Engineer: How does a small protein grip a surface where greasy leucine and isoleucine side chains lie among asparagines and charged groups? That is the problem at this largely helical site on a putative PIN-family toxin from Gammaproteobacteria.

Target: MAIKVVVDTNVLVAGLIGGKGPNREILRRCLEGELQPCVGNALYMEYQDLLNRENIQALCKQTSVTLMEFLDGFAQVCTPVDARYLWRPNLTDEADNHVVELAIAAGATYIITNNVNDFARAELKHLGYEVITPEQILRLLRA

Starting 65-residue binder: MLRGKGKDITEYLRLAWANMTPEERREHARDLLDAFENNKGIKKLMSPEEYEEALKLIREAIKER

Here is the predicted structure of the unmutated complex.
């Protein structure tokens, strides 16, 4: 049974820039089915927005076409989740709220992110998921 | 419109290198340096400030021991 996760955008982008390392390994495990990534409209649009930026494409050394082909393949393995109609916690207005809302709606076990502190706000505690870095979750999976 | 994490592209580069060994980072950085210096198109894909800052990080990563 695959572990249900939300992959924060910084992990996706960093994995596409890097040729090796924990961010890339998370993407590989999602594509191979060990991790079950979830995606909602807001997170998918964020992925698209960042991968359509020319400066990001330069760092990836990839064309827009190649990156959109990757995103299409990644989306095919994702579980789509509609978070629009679910009860939402009373959150401050933060750029990462859509990631939290998706994790709750999906029943995800983990939010995988390089910026754990972005999710450390007190109103986010005890919402059913854990916030974990790529390196940390890979250590768990190796056990 | 969503404002993603990593508003500064150098943050994404640092994140890509996170938890790499120094040798892995040097290898990746050399590959990027080659592309940045030898592909005229890359310089046009970012602001001069972004380009200069990325080059600084790339060169630092190559020299790290």
């Amino acid at each position: 049974m695959a572990i249900k996760v939300v992959v924060d955008t910084n992990v996706l982008v960093a994995g596409l820039i890097g040729g090796k390392g924990p961010n890339r390994e998370i993407l590989r495990r999602c594509l191979e089915g060990e991790l079950q990534p979830c995606v909602g409209n807001a997170l998918y649009m964020e992925y698209q927005d960042l991968l359509n930026r020319e400066n990001i494409q330069a760092l990836c050394k990839q064309t827009s076409v190649t990156l959109m082909e990757f995103l299409d393949g990644f989306a095919q393995v994702c579980t789509p989740v509609d978070a629009r109609y679910l009860w939402r916690p009373n959150l401050t207005d933060e750029a990462d709220n859509h990631v939290v809302e998706l994790a709750i709606a999906a029943g995800a076990t983990y939010i995988i992110t390089n910026n754990v502190n972005d999710f450390a706000r007190a109103e986010l505690k005890h919402l059913g998921y854990e916030v974990i870095t790529p390196e940390q979750i890979l250590r768990l999976l190796r056990a | 419109m969503l404002r993603g994490k990593g508003k500064d592209i150098t943050e994404y580069l640092r994140l890509a290198w996170a938890n790499m060994t120094p040798e892995e980072r040097r290898e990746h950085a050399r590959d990027l340096l080659d592309a940045f210096e030898n592909n005229k198109g890359i310089k046009k894909l970012m602001s001069p400030e972004e380009y200069e800052e990325a080059l600084k990080l790339i060169r630092e990563a190559i020299k790290e021991r």

Analyst: It has to cover the hydrocarbon without stranding polar groups. Every structure and outcome here is a computed prediction, and real binding may differ. Each round mutates the template, the best design so far.

Engineer: Round one changes the binder's Lys5 to Leu, Ala16 to Ile and Met20 to Glu. Lys5 grazes the target's Asp8 and nearby polar residues, Ala16 meets its Ala14 and Ile17, and Met20 its Lys20. Does this gain binding?

Analyst: No, predicted binding falls sharply, and no reliable complex emerges. Isoleucine may crowd the space alanine occupies, though the mutations cannot be separated.

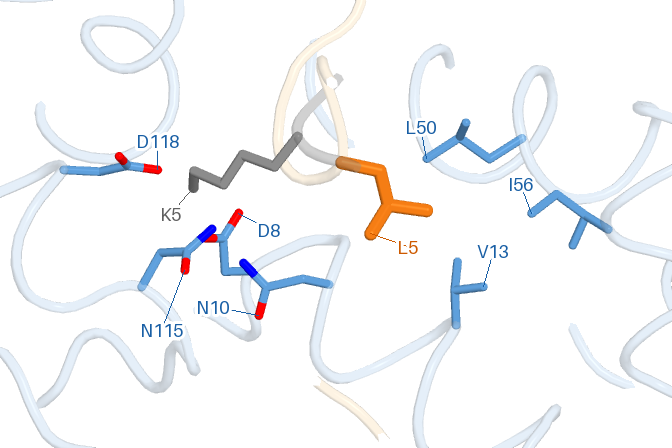
Lys5 to Leu near target Asp8, Asn10 and Asn115, with old side chains gray, new ones orange and target residues blue. In every panel, a dashed line is a polar contact in that particular model; the discussion ignores those that don't recur across predictions.

Engineer: Next come Phe36 to Leu and Glu50 to Gln. Phe36 rests on target Leu59, and Glu50 hydrogen-bonds to target Asn55. Does the binder attach better?

Analyst: About as before, by prediction, so the template stays. Gln50 still touches Asn55. Leu36 loses Leu59, but binder Met46 reaches it, perhaps compensating.

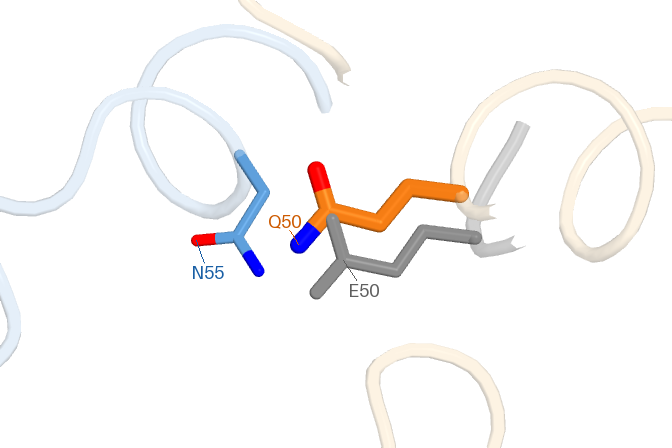
Glu50 to Gln beside target Asn55.

Engineer: What about Tyr12 to Ile, Leu15 to Gly and His28 to Phe? Tyr12 covers target Asn10, Val13 and Ile56, Leu15 meets target Asn23 and Asn114, and His28 hydrogen-bonds to target Ile17's backbone. Worse or better?

Analyst: Much worse, most likely, with no dependable placement. The changes shrink the packing surface and remove histidine's polar ring, and glycine may loosen the first helix.

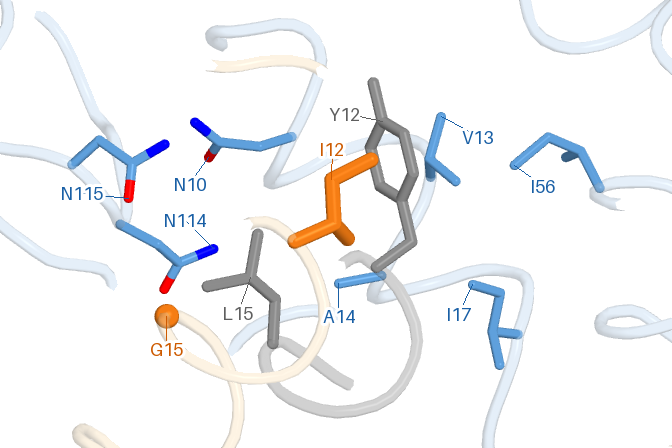
Tyr12 to Ile and Leu15 to Gly near target Asn10, Val13 and Asn114.

Engineer: Are Ala16 to Phe, Ala35 to Val and Glu50 to Asp harmful? The old residues touch target Ala14 and Ile17, Lys61, and Asn55, respectively.

Analyst: Yes, likely very harmful, as the prediction finds no convincing arrangement. Again, enlarging position 16 may cause crowding.

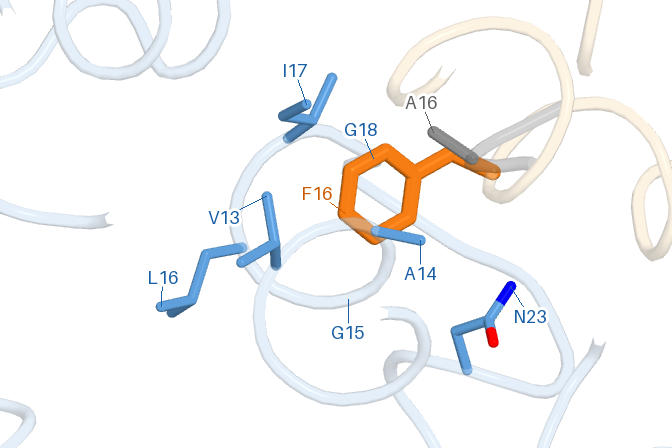
Ala16 to Phe, overlaid on the earlier pose, near target Ala14 and Ile17.

Engineer: Now Lys5 to Leu comes with Leu45 to Ala. Lys5 skims the polar patch, while Leu45 contacts target Glu54, Asn55 and Ala58. Would this hurt the grip?

Analyst: No, the predicted grip improves, making this the template. Leu5 brushes target Asp49, Leu50 and Arg53. Ala45 gives up Ala58 but keeps Glu54 and a backbone hydrogen bond to Asn55, which needs no large side chain. Leu5 alone probably does not explain round one.

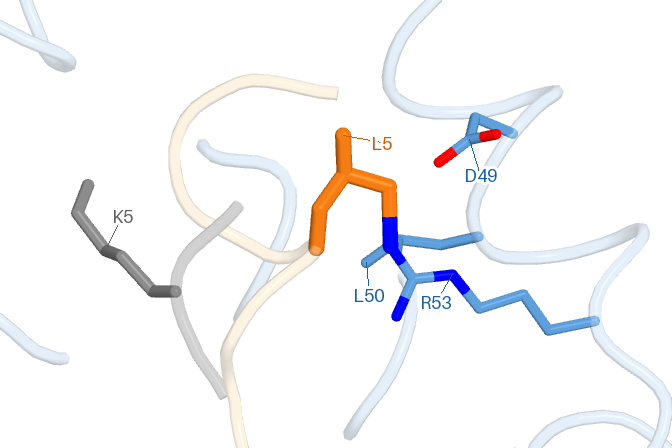
Lys5 to Leu near target Asp49, Leu50 and Arg53, with the old binder overlaid on the new pose.

Engineer: Do Asn19 to Arg, Leu32 to Val and Lys44 to Arg gain binding? Asn19 meets target Pro22, Leu32 meets target Leu59 and Lys61, and Lys44 grazes target Glu54.

Analyst: No, a large loss is predicted, with no trustworthy complex. Valine may fall short of Leu59, or Arg19 may be too bulky.

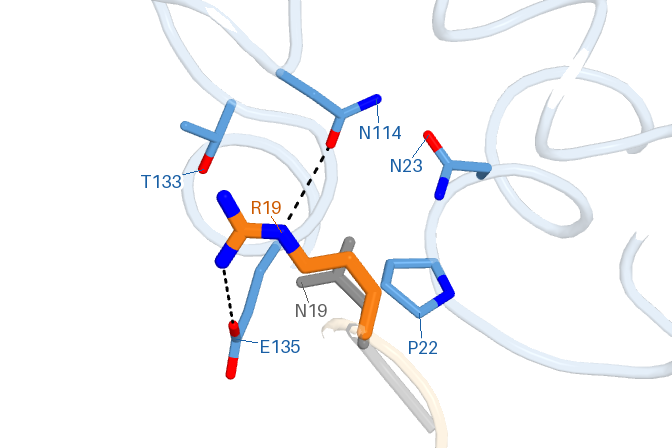
Asn19 to Arg near target Pro22 and Asn23.

Engineer: Take Ile9 to His and Ala35 to Glu. Ile9 lies against target Asn55 and Leu59, and Ala35 against target Lys61. Does it attach better?

Analyst: No, less well in the prediction. Glu35 touches Lys61 without forming a salt bridge. His9 keeps Asn55 but loses Leu59, which probably prefers an aliphatic partner.

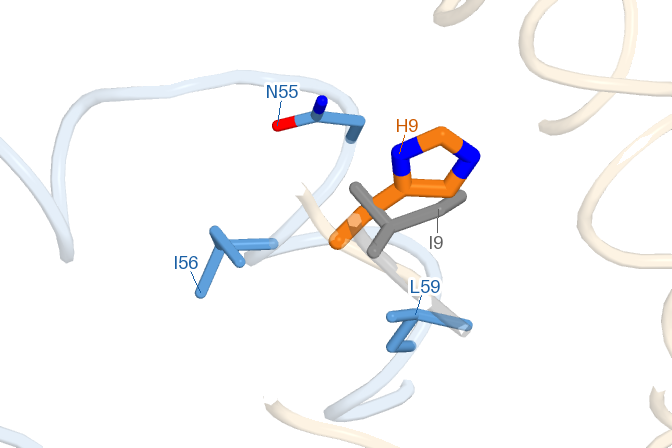
Ile9 to His beside target Asn55, Ile56 and Leu59.

Engineer: Then Ile9 to Met, Tyr12 to Trp and Leu13 to Asn. Ile9 and Tyr12 have the contacts described, and Leu13 skims target Ile17 and Leu59. Worse or better?

Analyst: Far worse, most likely, with no credible binding position. Tryptophan may overfill tyrosine's space, and asparagine puts polarity beside hydrocarbon.

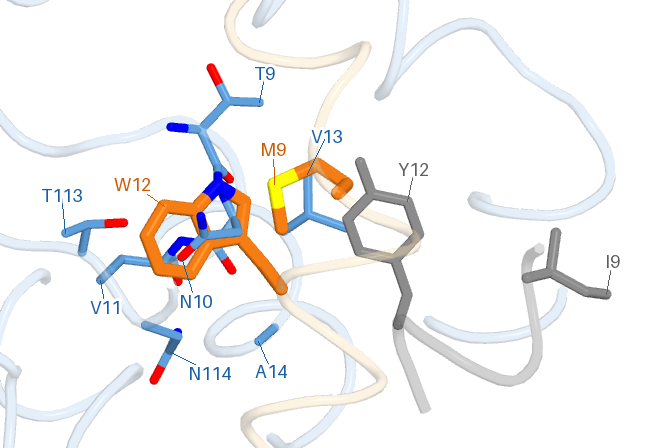
Tyr12 to Trp and Ile9 to Met, overlaid on the earlier pose, with target Asn10, Val13 and Ala14.

Engineer: Are Ile9 to Val and Leu15 to Ile harmful? Ile9 touches target Asn55 and Leu59, while Leu15 touches target Asn114 and bonds through its backbone to Asn23.

Analyst: No, likely beneficial, and both enter the template. Val9 keeps its partners, while Ile15 keeps Asn114 and trades the Asn23 bond for target Ala14. Binder Tyr12 reaches Leu59, and binder Glu11 hydrogen-bonds to target Asn115. The first helix may seat better, although His28 loses its bond to Ile17.

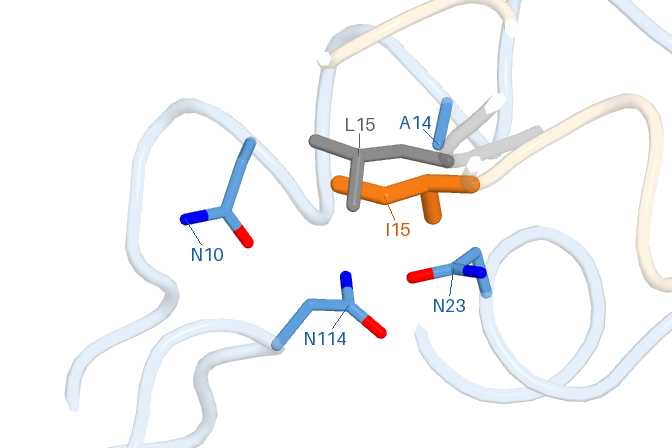
Leu15 to Ile among target Asn10, Ala14, Asn23 and Asn114.

Engineer: Consider Arg3 to Thr, Tyr12 to Ala and Leu13 to Phe. Arg3 forms a salt bridge with target Glu46, and the other two share target Leu59. Would the grip suffer?

Analyst: Yes, severely by prediction, leaving no reliable complex. Losing both a charge pair and the tyrosine's broad surface could explain it.

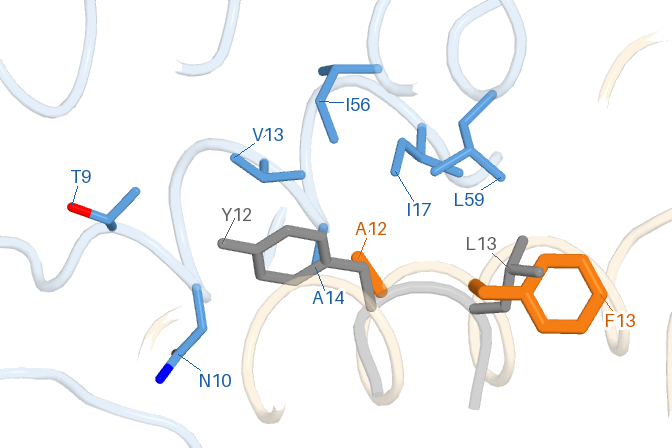
Tyr12 to Ala and Leu13 to Phe near target Val13, Ile56 and Leu59.

Engineer: Do Tyr12 to Phe, His28 to Tyr and Asp31 to Glu gain binding? Tyr12 spans target Asn10, Val13, Ile56 and Leu59. His28 touches target Ile17 and Lys61 and bonds to Leu59's backbone, and Asp31 pairs with Lys61.

Analyst: No, predicted binding drops greatly. Yet the new residues keep essentially the same partners, so the contacts do not explain the loss.

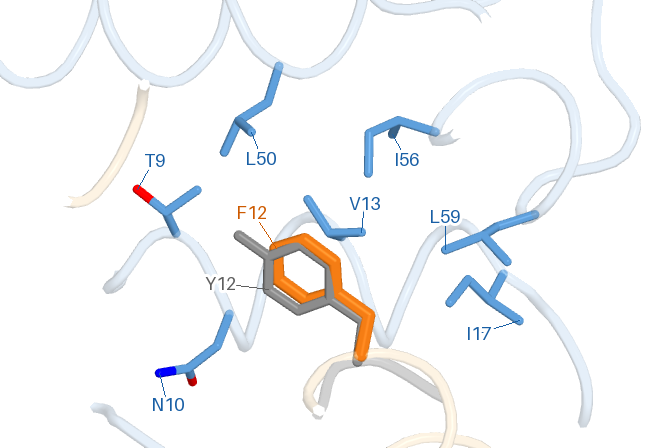
Tyr12 to Phe among target Asn10, Val13, Ile56 and Leu59.

Engineer: Next are the binder's Asp8 to Glu, Asn19 to Ser and Lys40 to Pro. Of these, only Asn19 steadily touches the target, at Gly21 and Pro22. Does it attach better?

Analyst: Yes, better in the prediction, and all are carried forward. Glu8 forms a salt bridge with target Arg53, plausibly through its extra reach. Ser19 makes only glancing contact and Pro40 none that lasts, though either could contribute.

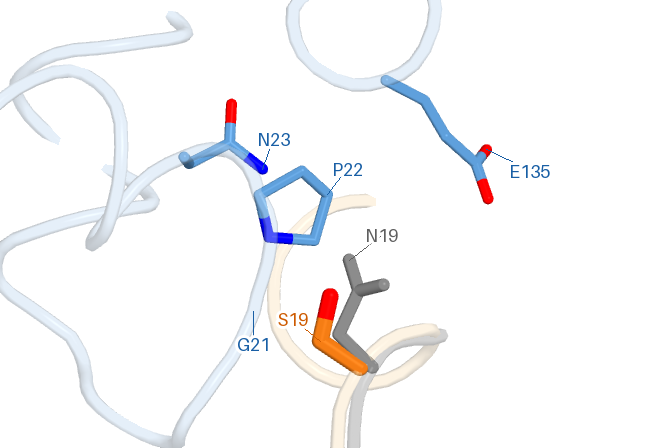
Asn19 to Ser near target Gly21 and Pro22.

Engineer: What of Val9 to Phe, His28 to Leu and Ala35 to Tyr? Val9 meets target Asn55 and Leu59, His28 meets target Ile17 and Leu59's backbone, and Ala35 grazes target Ala58. Worse or better?

Analyst: Worse, most likely. Phe9 trades Asn55 for Ala58, and Tyr35 reaches target Lys61. Leu28 keeps Ile17 but cannot supply histidine's hydrogen bond, a possible cost.

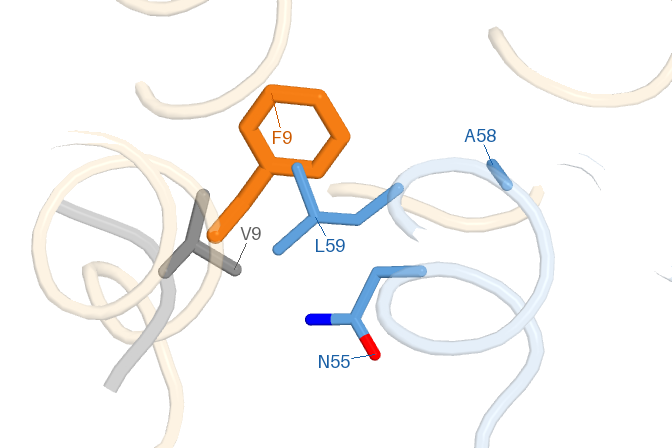
Val9 to Phe beside target Asn55, Ala58 and Leu59.

Engineer: Are Ala16 to Ile and Ala35 to Gly harmful? Ala16 sits on target Ala14 and Ile17, and Ala35 skims target Ala58.

Analyst: Yes, likely very harmful. Ile16 adds target Gly18, but Gly35 has no steady contact and binder Tyr12 loses Leu59. Extra bulk may lever the first helix out of place, as suspected before, and glycine may weaken the second.

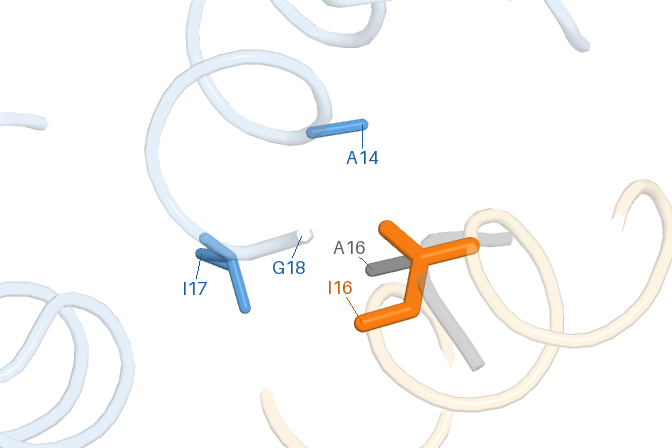
Ala16 to Ile against target Ala14, Ile17 and Gly18.

Engineer: Would Ser19 to Phe, His28 to Gln and Asp31 to Glu hurt the grip? Ser19 brushes target Gly21 and Pro22, His28 holds target Ile17 and Leu59, and Asp31 pairs with target Lys61.

Analyst: Yes, it is expected to weaken greatly. Phe19 rests on Pro22, Gln28 bonds to Ile17's backbone instead, and Glu31 keeps its salt bridge. However, the Glu8 bridge and Tyr12's contact with Leu59 disappear, suggesting a poorer overall fit.

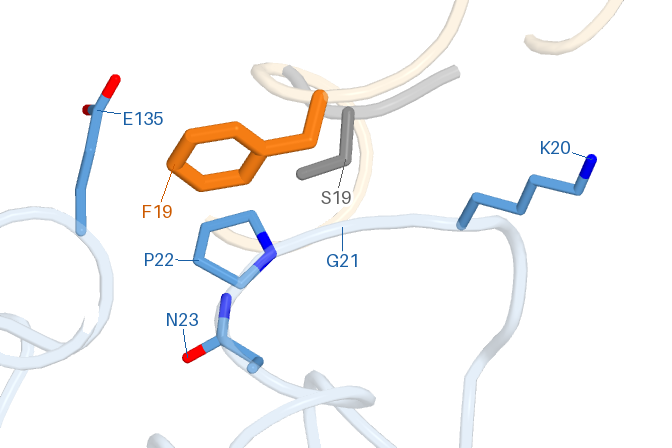
Ser19 to Phe near target Gly21 and Pro22.

Engineer: Do Met1 to Leu and Ala45 to Phe gain binding? They start against target Ala95 and Asn55, respectively.

Analyst: No, predicted binding is about neutral, and the template stands. Leu1 only grazes target His98, while Phe45 adds target Arg53. Position 45 seems to have room to spare.

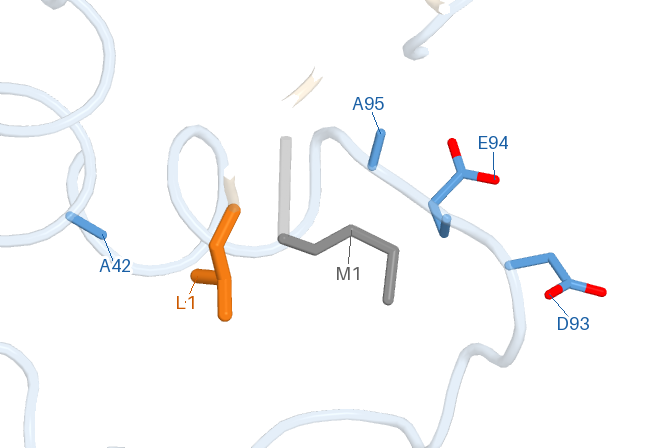
Met1 to Leu near target Glu94 and Ala95.

Engineer: With Glu8 to Lys and His28 to Phe, does it attach better? Glu8 pairs with target Arg53, and His28 holds target Ile17 and Leu59's backbone.

Analyst: No, far less well by prediction. Lys8 finds no steady partner and may be repelled by Arg53. Phe28 touches Ile17 and target Lys61 but loses the hydrogen bond.

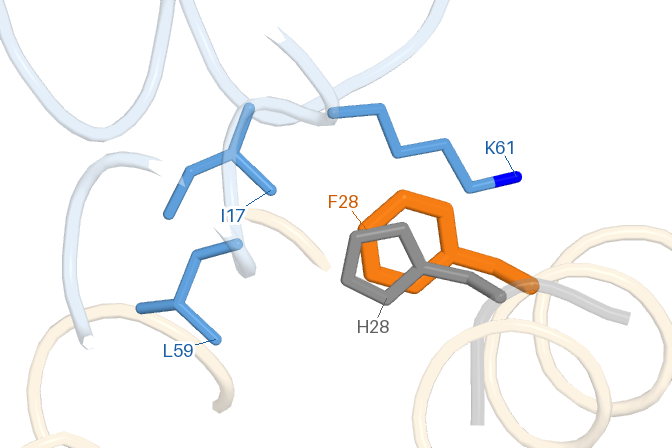
His28 to Phe among target Ile17, Leu59 and Lys61.

Engineer: How about Glu8 to Tyr, Val9 to Leu and Ile15 to Lys? Glu8 pairs with target Arg53, Val9 meets target Asn55 and Leu59, and Ile15 meets target Asn10, Ala14 and Asn114. Worse or better?

Analyst: Much worse, most likely, and the binder shifts. Tyr8 moves to target Asn115, Leu9 loses contact, and Lys15 pairs with target Glu135. That bridge apparently cannot repay the lost packing, including binder Tyr12's on Asn10 and Val13.

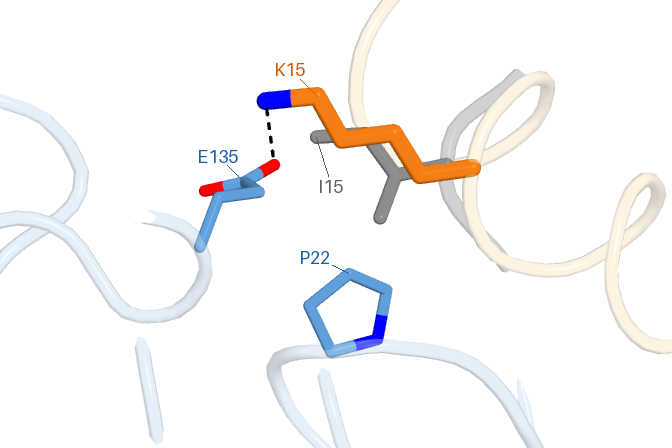
Ile15 to Lys near target Pro22 and Glu135, with the old binder overlaid on the new pose.

Engineer: Are Arg3 to Lys and Ile42 to Leu harmful? Arg3 bridges target Asp8 and Glu46, while Ile42 touches target Glu54, Asn55 and Ala58.

Analyst: Yes, likely very harmful. Lys3 has no steady contact, and Leu42 keeps only Ala58. Arginine's broad guanidinium group may span the acids in a way lysine cannot.

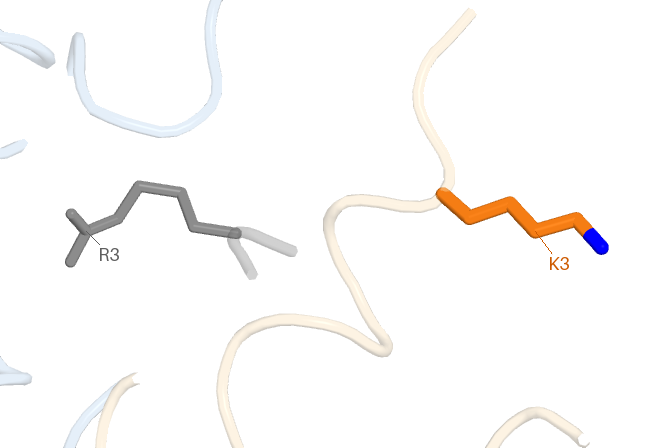
Arg3 to Lys, with the old binder overlaid on the new pose and no target residue close enough to draw.

Engineer: Which design is best overall?

Analyst: The round twelve template, confidently modelled and predicted to bind far better than the start. It carries Lys5 to Leu, Asp8 to Glu, Ile9 to Val, Leu15 to Ile, Asn19 to Ser, Lys40 to Pro and Leu45 to Ala.

Final sequence: MLRGLGKEVTEYLRIAWASMTPEERREHARDLLDAFENNPGIKKAMSPEEYEEALKLIREAIKER

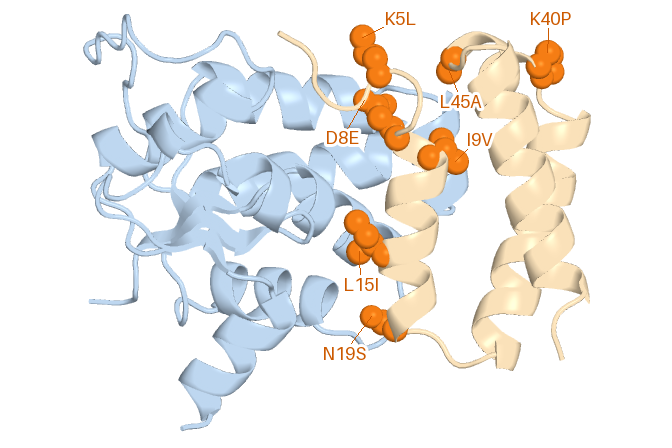
The final complex, target pale blue and binder pale orange, with changed side chains as orange spheres.

Engineer: So what does this target want?

Analyst: The predictions favor a closely fitted first helix, with compact branched Val9 and Ile15, Tyr12 across the target's Val13, Ile56 and Leu59, and small Ala16 against its Ala14 and Ile17. Binder Leu13, Leu32 and Ile42 extend the packing around target Ala58 and Leu59, and His28 hydrogen-bonds to Leu59's backbone. Complementary charges surround this: binder Arg3 for target Asp8 and Glu46, binder Glu8 for Arg53, and binder Asp31 for Lys61.

They disfavor bulk at binder positions 16 and 19, rings at 9, lysine at 3, 8 or 15, and replacing Tyr12 or His28, even conservatively. Because mutations always come in groups, each of these preferences remains an inference.